The surface this binder covers is a mostly greasy stretch of helix with charged residues around it. It belongs to a carrier domain-containing protein from Leptospira, and the sequence used here may be one domain of a longer protein. The binder is a nanobody, which grips its target with three loops, CDR1, CDR2 and CDR3. Everything below, structures and outcomes alike, is computed; nothing has been measured in an assay.

Target sequence: MEDKVKQIMAKVFAVDISQITEAIAPGKLKAWDSIRHMKMILALEEEFGIEFEPEEIGQMLNLKLVLNILSEKV

Starting binder sequence: EVQLVESGGGLVQPGGSLRLSCTASGMKYRINNMGWYRQAPGNQRELAATINVLGLINYADSVKGRFTISRDKNTVYLQMNSLKPEDTAVYYCHLLAFRGIDDLESYWGQGTQVTVSS

Predicted complex (target, then binder):
Amino acid sequence: MEDKVKQIMAKVFAVDISQITEAIAPGKLKAWDSIRHMKMILALEEEFGIEFEPEEIGQMLNLKLVLNILSEKV
Amino acid sequence: EVQLVESGGGLVQPGGSLRLSCTASGMKYRINNMGWYRQAPGNQRELAATINVLGLINYADSVKGRFTISRDKNTVYLQMNSLKPEDTAVYYCHLLAFRGIDDLESYWGQGTQVTVSS
């Protein structure tokens, strides 16, 4: 699960997968703006066949939170 | 289809307050940004206040400290305090939303009149 999530994030943010670390967040990774955030959400929903709730979408602000929230829905 | 239901406009005296609300409803959508733009007669439509999915808020300089935007799920509110005659305008709810990963669309409300006059 984690490797696939990192692949999706790297593609959406247009960065090397090595930059997808626990340190990235909006405001820390320049590419992580609101548009690419929503593209990440939609790509994760497609890959894992799930739907995130509005409150979850706003909370998925680092790699750990993305993985934790996703793991609760799969 | 997405629908925007606006309320809260009206006539107030200078120094008064109004609270605008806008609820986005309709088919499945993913909100990226919501807020309010305003248009006075003879002027272009301008940003008043917006809030995005990451919680970033943007205010026009002319309303900072007097207007407060907030969001609860698919509803956005604009609390307008210390209103001035120059705040007189039609206030339009705006929604920027994804319908699919490459389908980002802008939606506008019908507008609500705010008039600040003695």

Residues are numbered sequentially along each chain. In the starting model, the binder's Phe98 and Ile101 (CDR3) lie over the target's Ile35, Met38, Lys39, Leu42 and Ala43. Its Val53 and Leu54 (CDR2) cover the target's Ser34 and His37. Around this core, the binder's Lys28 and Arg30 (CDR1) form salt bridges with the target's Glu51 and Glu45, and its Asp102 forms one with the target's Lys39.

Each variant below is built on the working design, meaning the best one so far, and compared with it.

## Arg30, Asn52 and Ser106

The Arg30 to Tyr, Asn52 to Asp and Ser106 to Asp mutations are predicted to boost affinity for the target, so this variant becomes the working design. In CDR1, Arg30 lay on the target's Met38 and paired with Glu45. Tyr30 swaps that salt bridge for a hydrogen bond to Glu45 and adds contact with Leu42. An aromatic ring probably suits this greasy patch better than a charge. Residue 52 still rests on Ser34, and residue 106 touches nothing, so their shares are unknown.

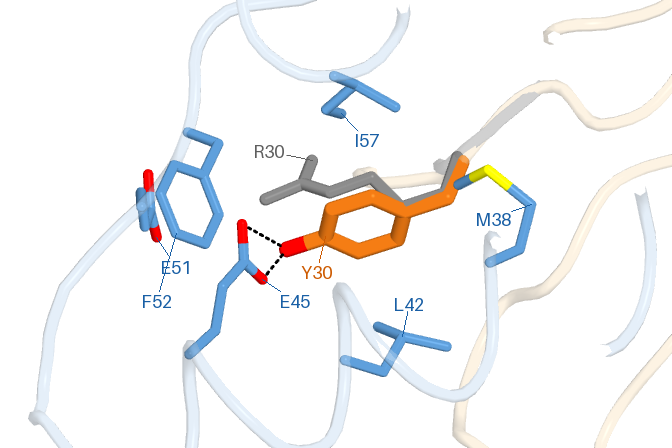
Arg30 to Tyr, with the old side chain in gray, the new one in orange and target residues including Met38, Leu42 and Glu45 in blue. These views use one predicted model apiece and draw its polar contacts as dashes; the discussion ignores those that don't recur across predictions.

## Ile31, Asp102 and Leu104

Predicted affinity of the binder for the target following Ile31 to Asn, Asp102 to Asn and Leu104 to Asn, with the working design as reference, decreases greatly. The changes are dropped. Asn31 gains a hydrogen bond to the backbone of the target's Pro54, but Tyr30 loses its hold on Met38, Leu42 and Glu45, and neighboring Tyr29 only partly replaces it. Asn102 also gives up the salt bridge with Lys39, and the lost charge may contribute to the drop.

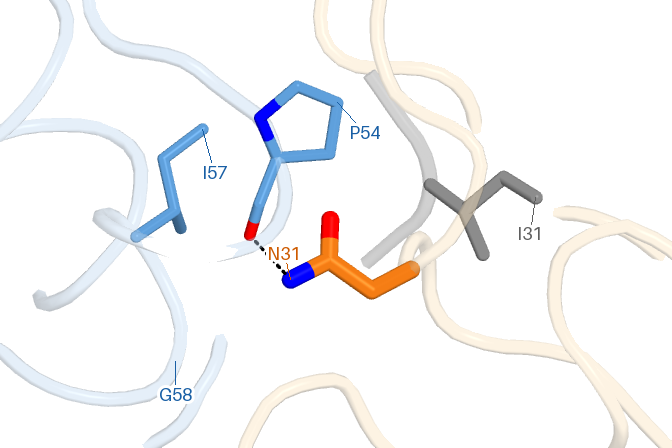
Ile31 to Asn, with the old binder laid onto the new pose, near the target's Pro54, Ile57 and Gly58.

## Tyr30, Leu54 and Gly100

Following Tyr30 to Glu, Leu54 to Phe and Gly100 to Ser, predicted binding to the target is reduced, and the working design stays as it was. Phe54 keeps all of Leu54's contacts and adds the target's Leu61. Glu30, however, loses every contact Tyr30 had, plausibly because its negative charge is repelled by the target's Glu45. The salt bridge from Lys28 to Glu51 disappears too. Ser100 gives up only a marginal contact with Leu42.

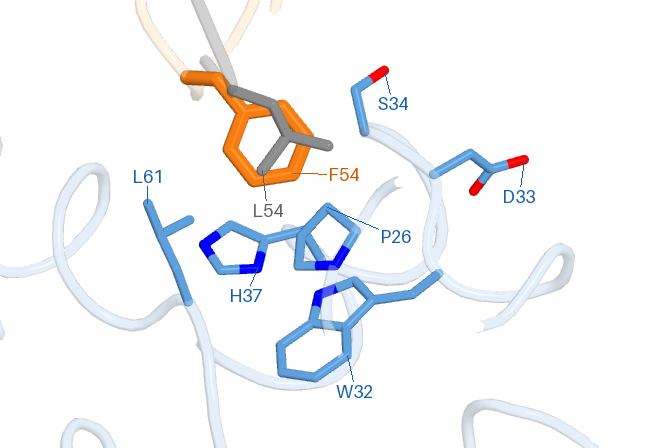
Leu54 to Phe, beside the target's Pro26, Asp33, Ser34, His37 and Leu61.

## Asp52, Val53 and Phe98

The Asp52 to Ser, Val53 to Leu and Phe98 to Met mutations are predicted to compromise affinity for the target severely, and none is kept. The model no longer settles on a dependable way of docking, so there are no new contacts to read. Phe98 had covered the target's Ile35, Met38, Lys39 and Leu42. Met is greasy but not aromatic, and the missing ring may matter, though the three changes can't be separated.

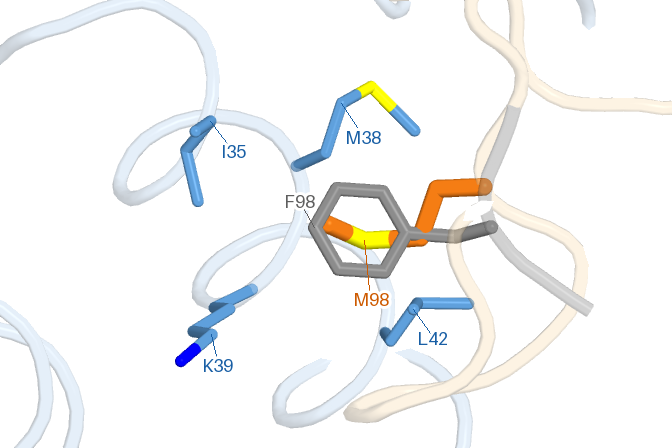
Phe98 to Met, near the target's Ile35, Met38, Lys39 and Leu42.

## Ile31 and Ile101

Predicted affinity of the binder for the target following Ile31 to Gln and Ile101 to Ala, with the working design as reference, decreases greatly. Neither change is carried forward. In CDR3, Ile101 pressed against the target's Lys39, Leu42 and Ala43, while Ala101 only grazes Leu42, probably because it is too small to reach further. Tyr30 again loses its contacts with Met38, Leu42 and Glu45, so CDR1 has shifted as well.

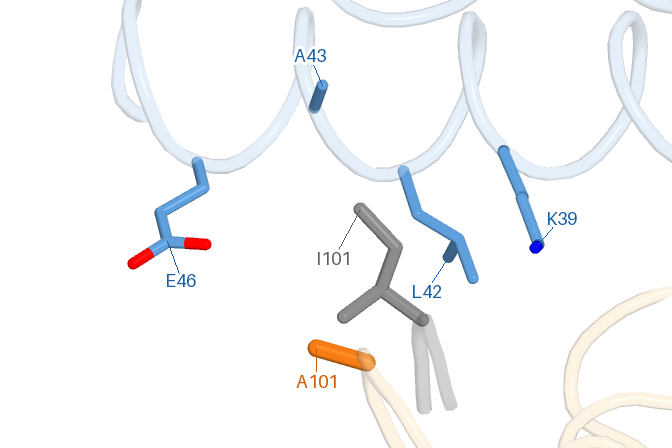
Ile101 to Ala, near the target's Lys39, Leu42, Ala43 and Glu46.

## Asn32, Asp52 and Asp102

Following Asn32 to Arg, Asp52 to Leu and Asp102 to Ser, predicted binding to the target is greatly reduced, and the working design is unchanged. No reliable docked arrangement emerges. Before the change, Asn32 formed a hydrogen bond to the target's Ser34 and lay against Met38, Asp52 rested on Ser34, and Asp102 paired with Lys39. A long, charged Arg may be hard to fit where compact Asn32 sat.

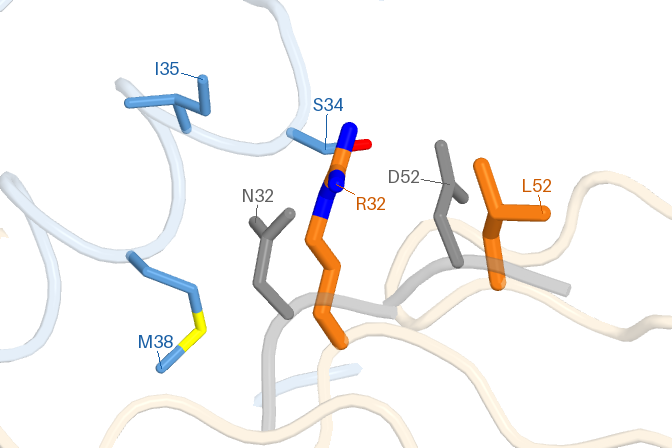
Asn32 to Arg and Asp52 to Leu, near the target's Ser34, Ile35 and Met38.

## Lys28 and Leu54

The Lys28 to Arg and Leu54 to Thr mutations are predicted to compromise affinity for the target, and the working design stands. Arg28 keeps its positive charge and its salt bridge with the target's Glu51. In CDR2, Thr54 still touches Pro26 and His37 and picks up Leu61, but it leaves Asp33 and Ser34. Thr is smaller and more polar than Leu, which may explain the weaker prediction.

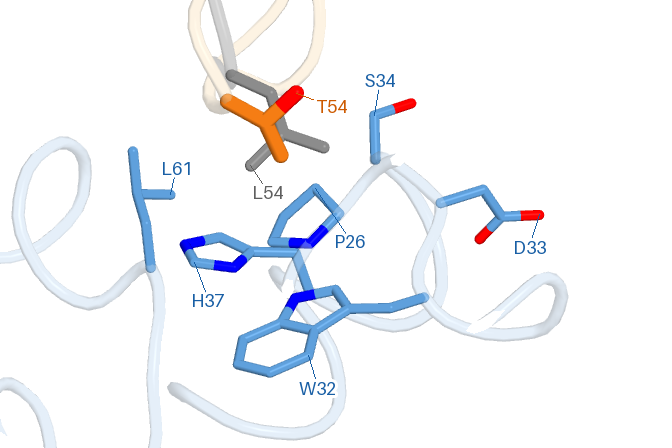
Leu54 to Thr, beside the target's Pro26, Asp33, Ser34, His37 and Leu61.

## Tyr30, Asp52 and Phe98

Predicted affinity of the binder for the target following Tyr30 to Phe, Asp52 to Pro and Phe98 to Gln, with the working design as reference, decreases greatly. All three changes are discarded, and the docking is again unresolved. Phe30 keeps the ring but lacks the hydroxyl group, so its side chain can't make Tyr30's hydrogen bond to the target's Glu45. Gln98 is neither aromatic nor greasy, a likely poor match for Ile35, Met38 and Leu42.

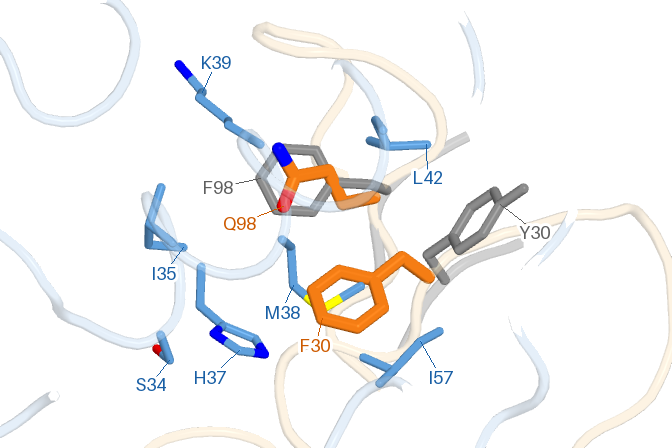
Tyr30 to Phe and Phe98 to Gln, with the variant laid onto the earlier design's pose, near the target's Ile35, Met38, Lys39 and Leu42.

## Asn32 and Val53

Following Asn32 to Val and Val53 to Tyr, predicted binding to the target is enhanced, and both changes enter the working design. Val32 gives up Asn32's hydrogen bond to the target's Ser34 but gains contact with Ile35. Tyr53 reaches Ile57 and Gly58, with a side-chain hydrogen bond to the Gly58 backbone, while its own backbone bonds to Ser34. The larger aromatic side chain probably accounts for the added reach. Asp52 now bonds to Ser34 as well.

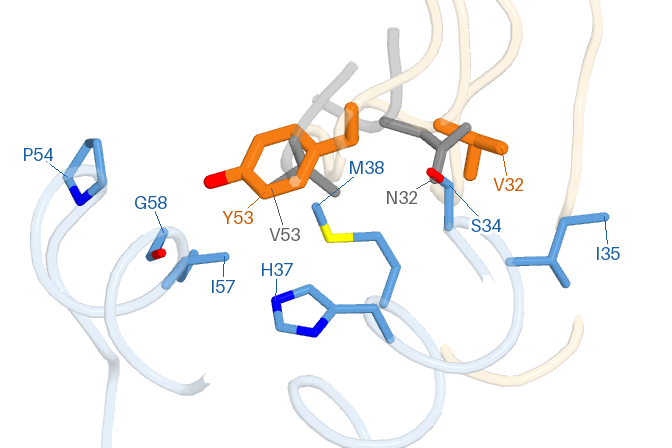
Val53 to Tyr and Asn32 to Val, near the target's Ser34, Ile35, Met38, Ile57 and Gly58.

## Tyr30, Leu54 and Phe98

The Tyr30 to Ile, Leu54 to Asn and Phe98 to Leu mutations are predicted to compromise affinity for the target severely, and the working design is kept. No trustworthy pose results. Tyr30 had been touching the target's Met38, Ile41, Leu42 and Ile57 and bonding to Glu45. Ile and Leu are greasy but not aromatic, so two rings vanish from the interface at once, a plausible part of the loss.

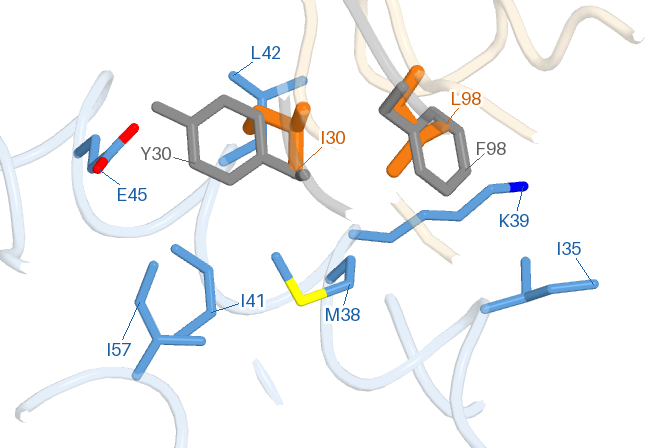
Tyr30 to Ile and Phe98 to Leu, near the target's Met38, Leu42, Glu45 and Ile57.

## Tyr53 and Gly100

Predicted affinity of the binder for the target following Tyr53 to Val and Gly100 to Thr, with the working design as reference, decreases. Neither change is adopted. Val53 still covers the target's Ser34, His37 and Met38 but is too short to keep Ile57 and Gly58. The backbone hydrogen bonds from residues 53 and 54 to Ser34 are lost as well. Thr100 loses a slight contact with Leu42, and its own effect is unclear.

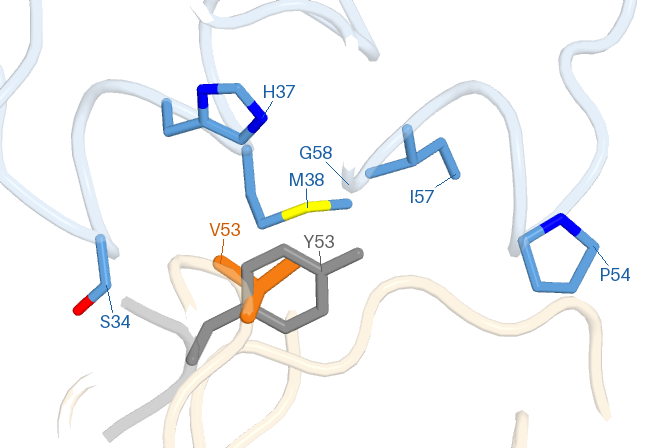
Tyr53 to Val, near the target's Ser34, His37, Met38, Ile57 and Gly58.

## Ile31 and Tyr53

Following Ile31 to Asn and Tyr53 to Gly, predicted binding to the target is essentially unaltered, and the working design stays in place. Gly53 has no side chain to touch His37, Met38, Ile57 or Gly58 on the target, yet its backbone keeps the hydrogen bond to Ser34. That bond, which Val53 lacked, may help explain the result. Asn31 makes only glancing contacts, much as Ile31 did.

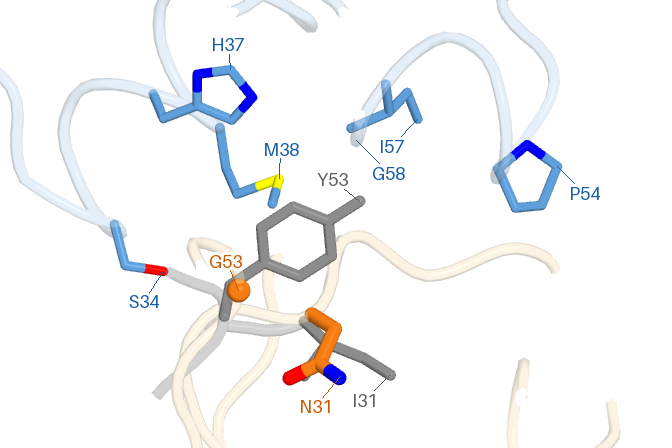
Tyr53 to Gly and Ile31 to Asn, near the target's Ser34, His37, Met38, Ile57 and Gly58.

## Tyr30, Tyr53 and Leu54

The Tyr30 to Arg, Tyr53 to Phe and Leu54 to Pro mutations are predicted to compromise affinity for the target severely, and all are left behind. Arg30 regains a salt bridge with the target's Glu45. Phe53 still covers Met38, Ile57 and Gly58 but makes neither of Tyr53's hydrogen bonds. Pro54 loses all of Leu54's contacts with Pro26, Asp33 and Ser34, so the new charge pair probably can't make up for what CDR2 gives away.

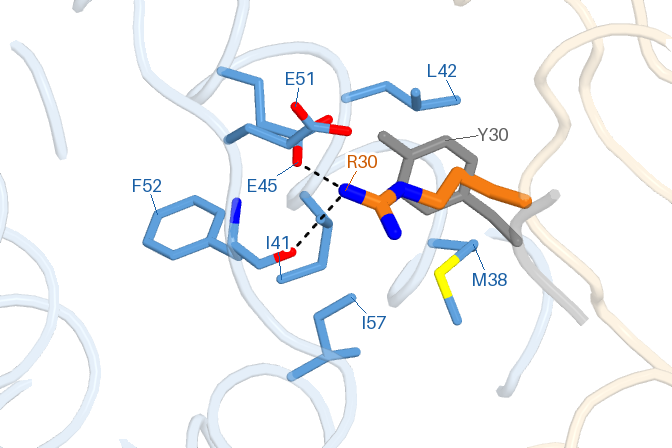
Tyr30 to Arg, near the target's Met38, Leu42, Glu45 and Phe52.

## Tyr30, Gly100 and Ile101

Predicted affinity of the binder for the target following Tyr30 to Thr, Gly100 to Leu and Ile101 to Arg, with the working design as reference, decreases greatly. The working design is retained, and the variant has no clear docked position. Ile101 had sat against the target's Leu42 and Ala43, where a charged Arg is probably unwelcome. Thr30 is also much smaller than Tyr30, so the blame can't be assigned to one change.

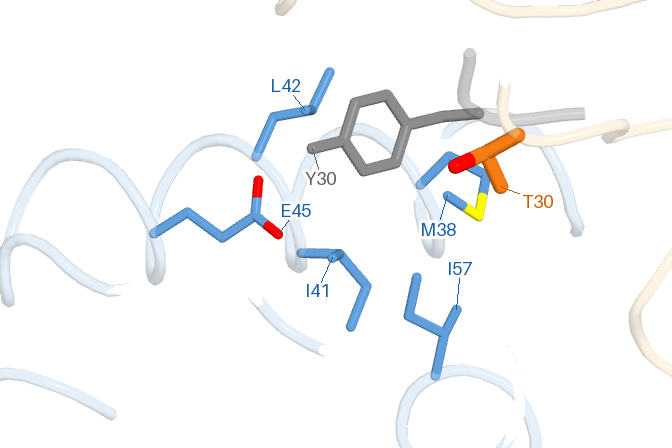
Tyr30 to Thr, near the target's Met38, Ile41, Leu42, Glu45 and Ile57.

## Val32, Asn33 and Tyr53

Following Val32 to Ala, Asn33 to Gly and Tyr53 to Val, predicted binding to the target is reduced, and the working design holds. Ala32 only skims the target's Ser34, Ile35 and Met38, which Val32 had covered fully, likely because it is smaller. Val53 again loses Ile57, Gly58 and the backbone bond to Ser34. Residue 33 has no steady contact before or after.

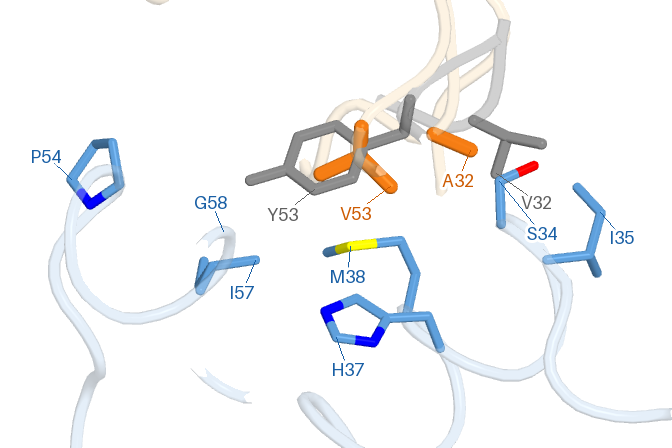
Tyr53 to Val and Val32 to Ala, near the target's Ser34, Ile35, Met38, Ile57 and Gly58.

## Ile31, Asn33 and Asp52

The Ile31 to Val, Asn33 to Gly and Asp52 to Ser mutations are predicted to boost affinity for the target, and the variant becomes the working design. The contacts hardly move. Val31 brushes the target's Met38 as Ile31 did, Gly33 touches nothing, and Ser52 keeps Asp52's hydrogen bond to Ser34. These contacts don't explain the gain, and the three changes were not tested apart.

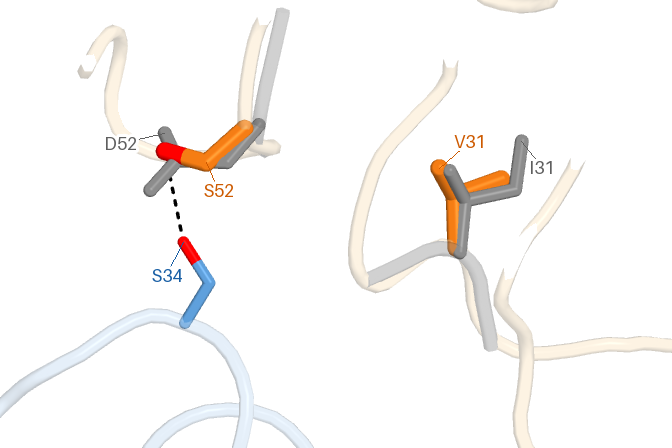
Asp52 to Ser and Ile31 to Val, near the target's Ser34.

## Val32, Tyr53 and Leu54

Predicted affinity of the binder for the target following Val32 to Leu, Tyr53 to Trp and Leu54 to His, with the working design as reference, decreases greatly. The changes are rejected, and no dependable pose is found. All three residues had been in close contact with the target, with Tyr53 and Leu54 both bonding to Ser34 through their backbones. Each replacement is greasy or aromatic, but two are bulkier, and crowding is one possible reason.

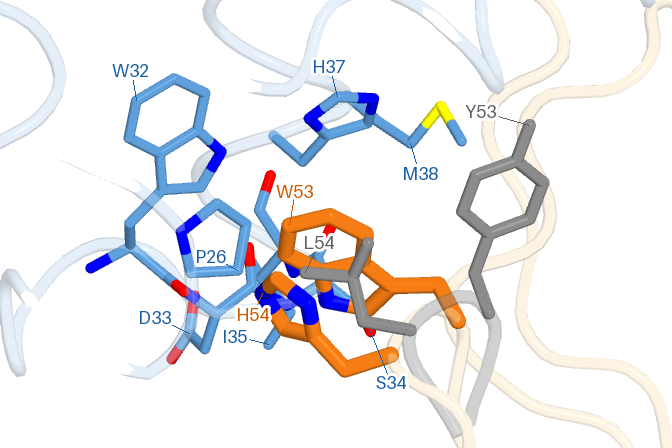
Tyr53 to Trp and Leu54 to His, with the variant laid onto the earlier design's pose, near the target's Pro26, Asp33, Ser34, His37 and Met38.

## The final design

The best design is the one carrying Val31, Gly33 and Ser52 along with the earlier Tyr30, Val32, Tyr53 and Asp106. It is predicted to bind far better than the starting binder, and its modelled interface is confident.

Final binder sequence: EVQLVESGGGLVQPGGSLRLSCTASGMKYYVVGMGWYRQAPGNQRELAATISYLGLINYADSVKGRFTISRDKNTVYLQMNSLKPEDTAVYYCHLLAFRGIDDLEDYWGQGTQVTVSS

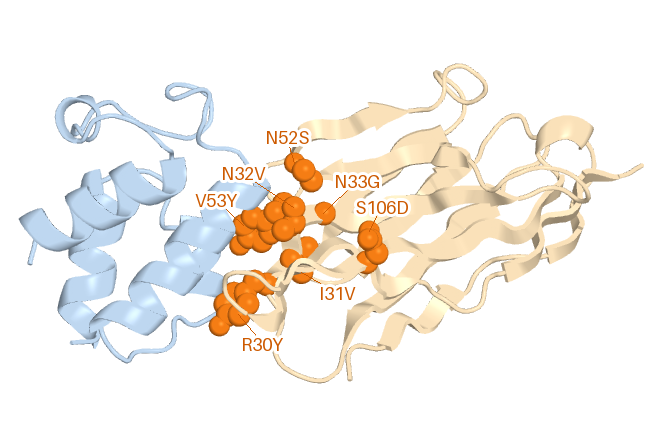
The whole final complex, with the target in pale blue, the binder in pale orange and the side chains that differ from the start as orange spheres.

## What this target wants from a binder

The predictions favor aromatic side chains at two binder positions. Tyr30 combines contact with the target's Met38 and Leu42 with a hydrogen bond to Glu45; Glu, Phe, Ile, Arg and Thr all appeared in weaker variants. Phe98 covers Ile35, Met38 and Leu42, and Met, Gln and Leu each came with a large predicted loss. Other changes were always present, so these are strong hints, not proof.

Greasy side chains of the right size seem to suit positions 32, 54 and 101. Val32 is favored over the Ala and Leu variants, Leu54 over Phe, Thr, Asn, Pro and His, and Ile101 over Ala and Arg, again with companion changes in each case. Position 52 appears to want something small and polar near Ser34, while Leu and Pro appeared only in losing variants.

Position 53 is subtler. Tyr arrived with a gain, but Gly, alongside Asn31, did about as well, so the backbone bond to Ser34 may matter as much as the side chain. At position 28, a positive charge facing Glu51 is a sensible choice. What the predictions advise against is negative charge at position 30, polar or shrunken side chains over the greasy helix, and extra bulk in CDR2 without a clear place for it.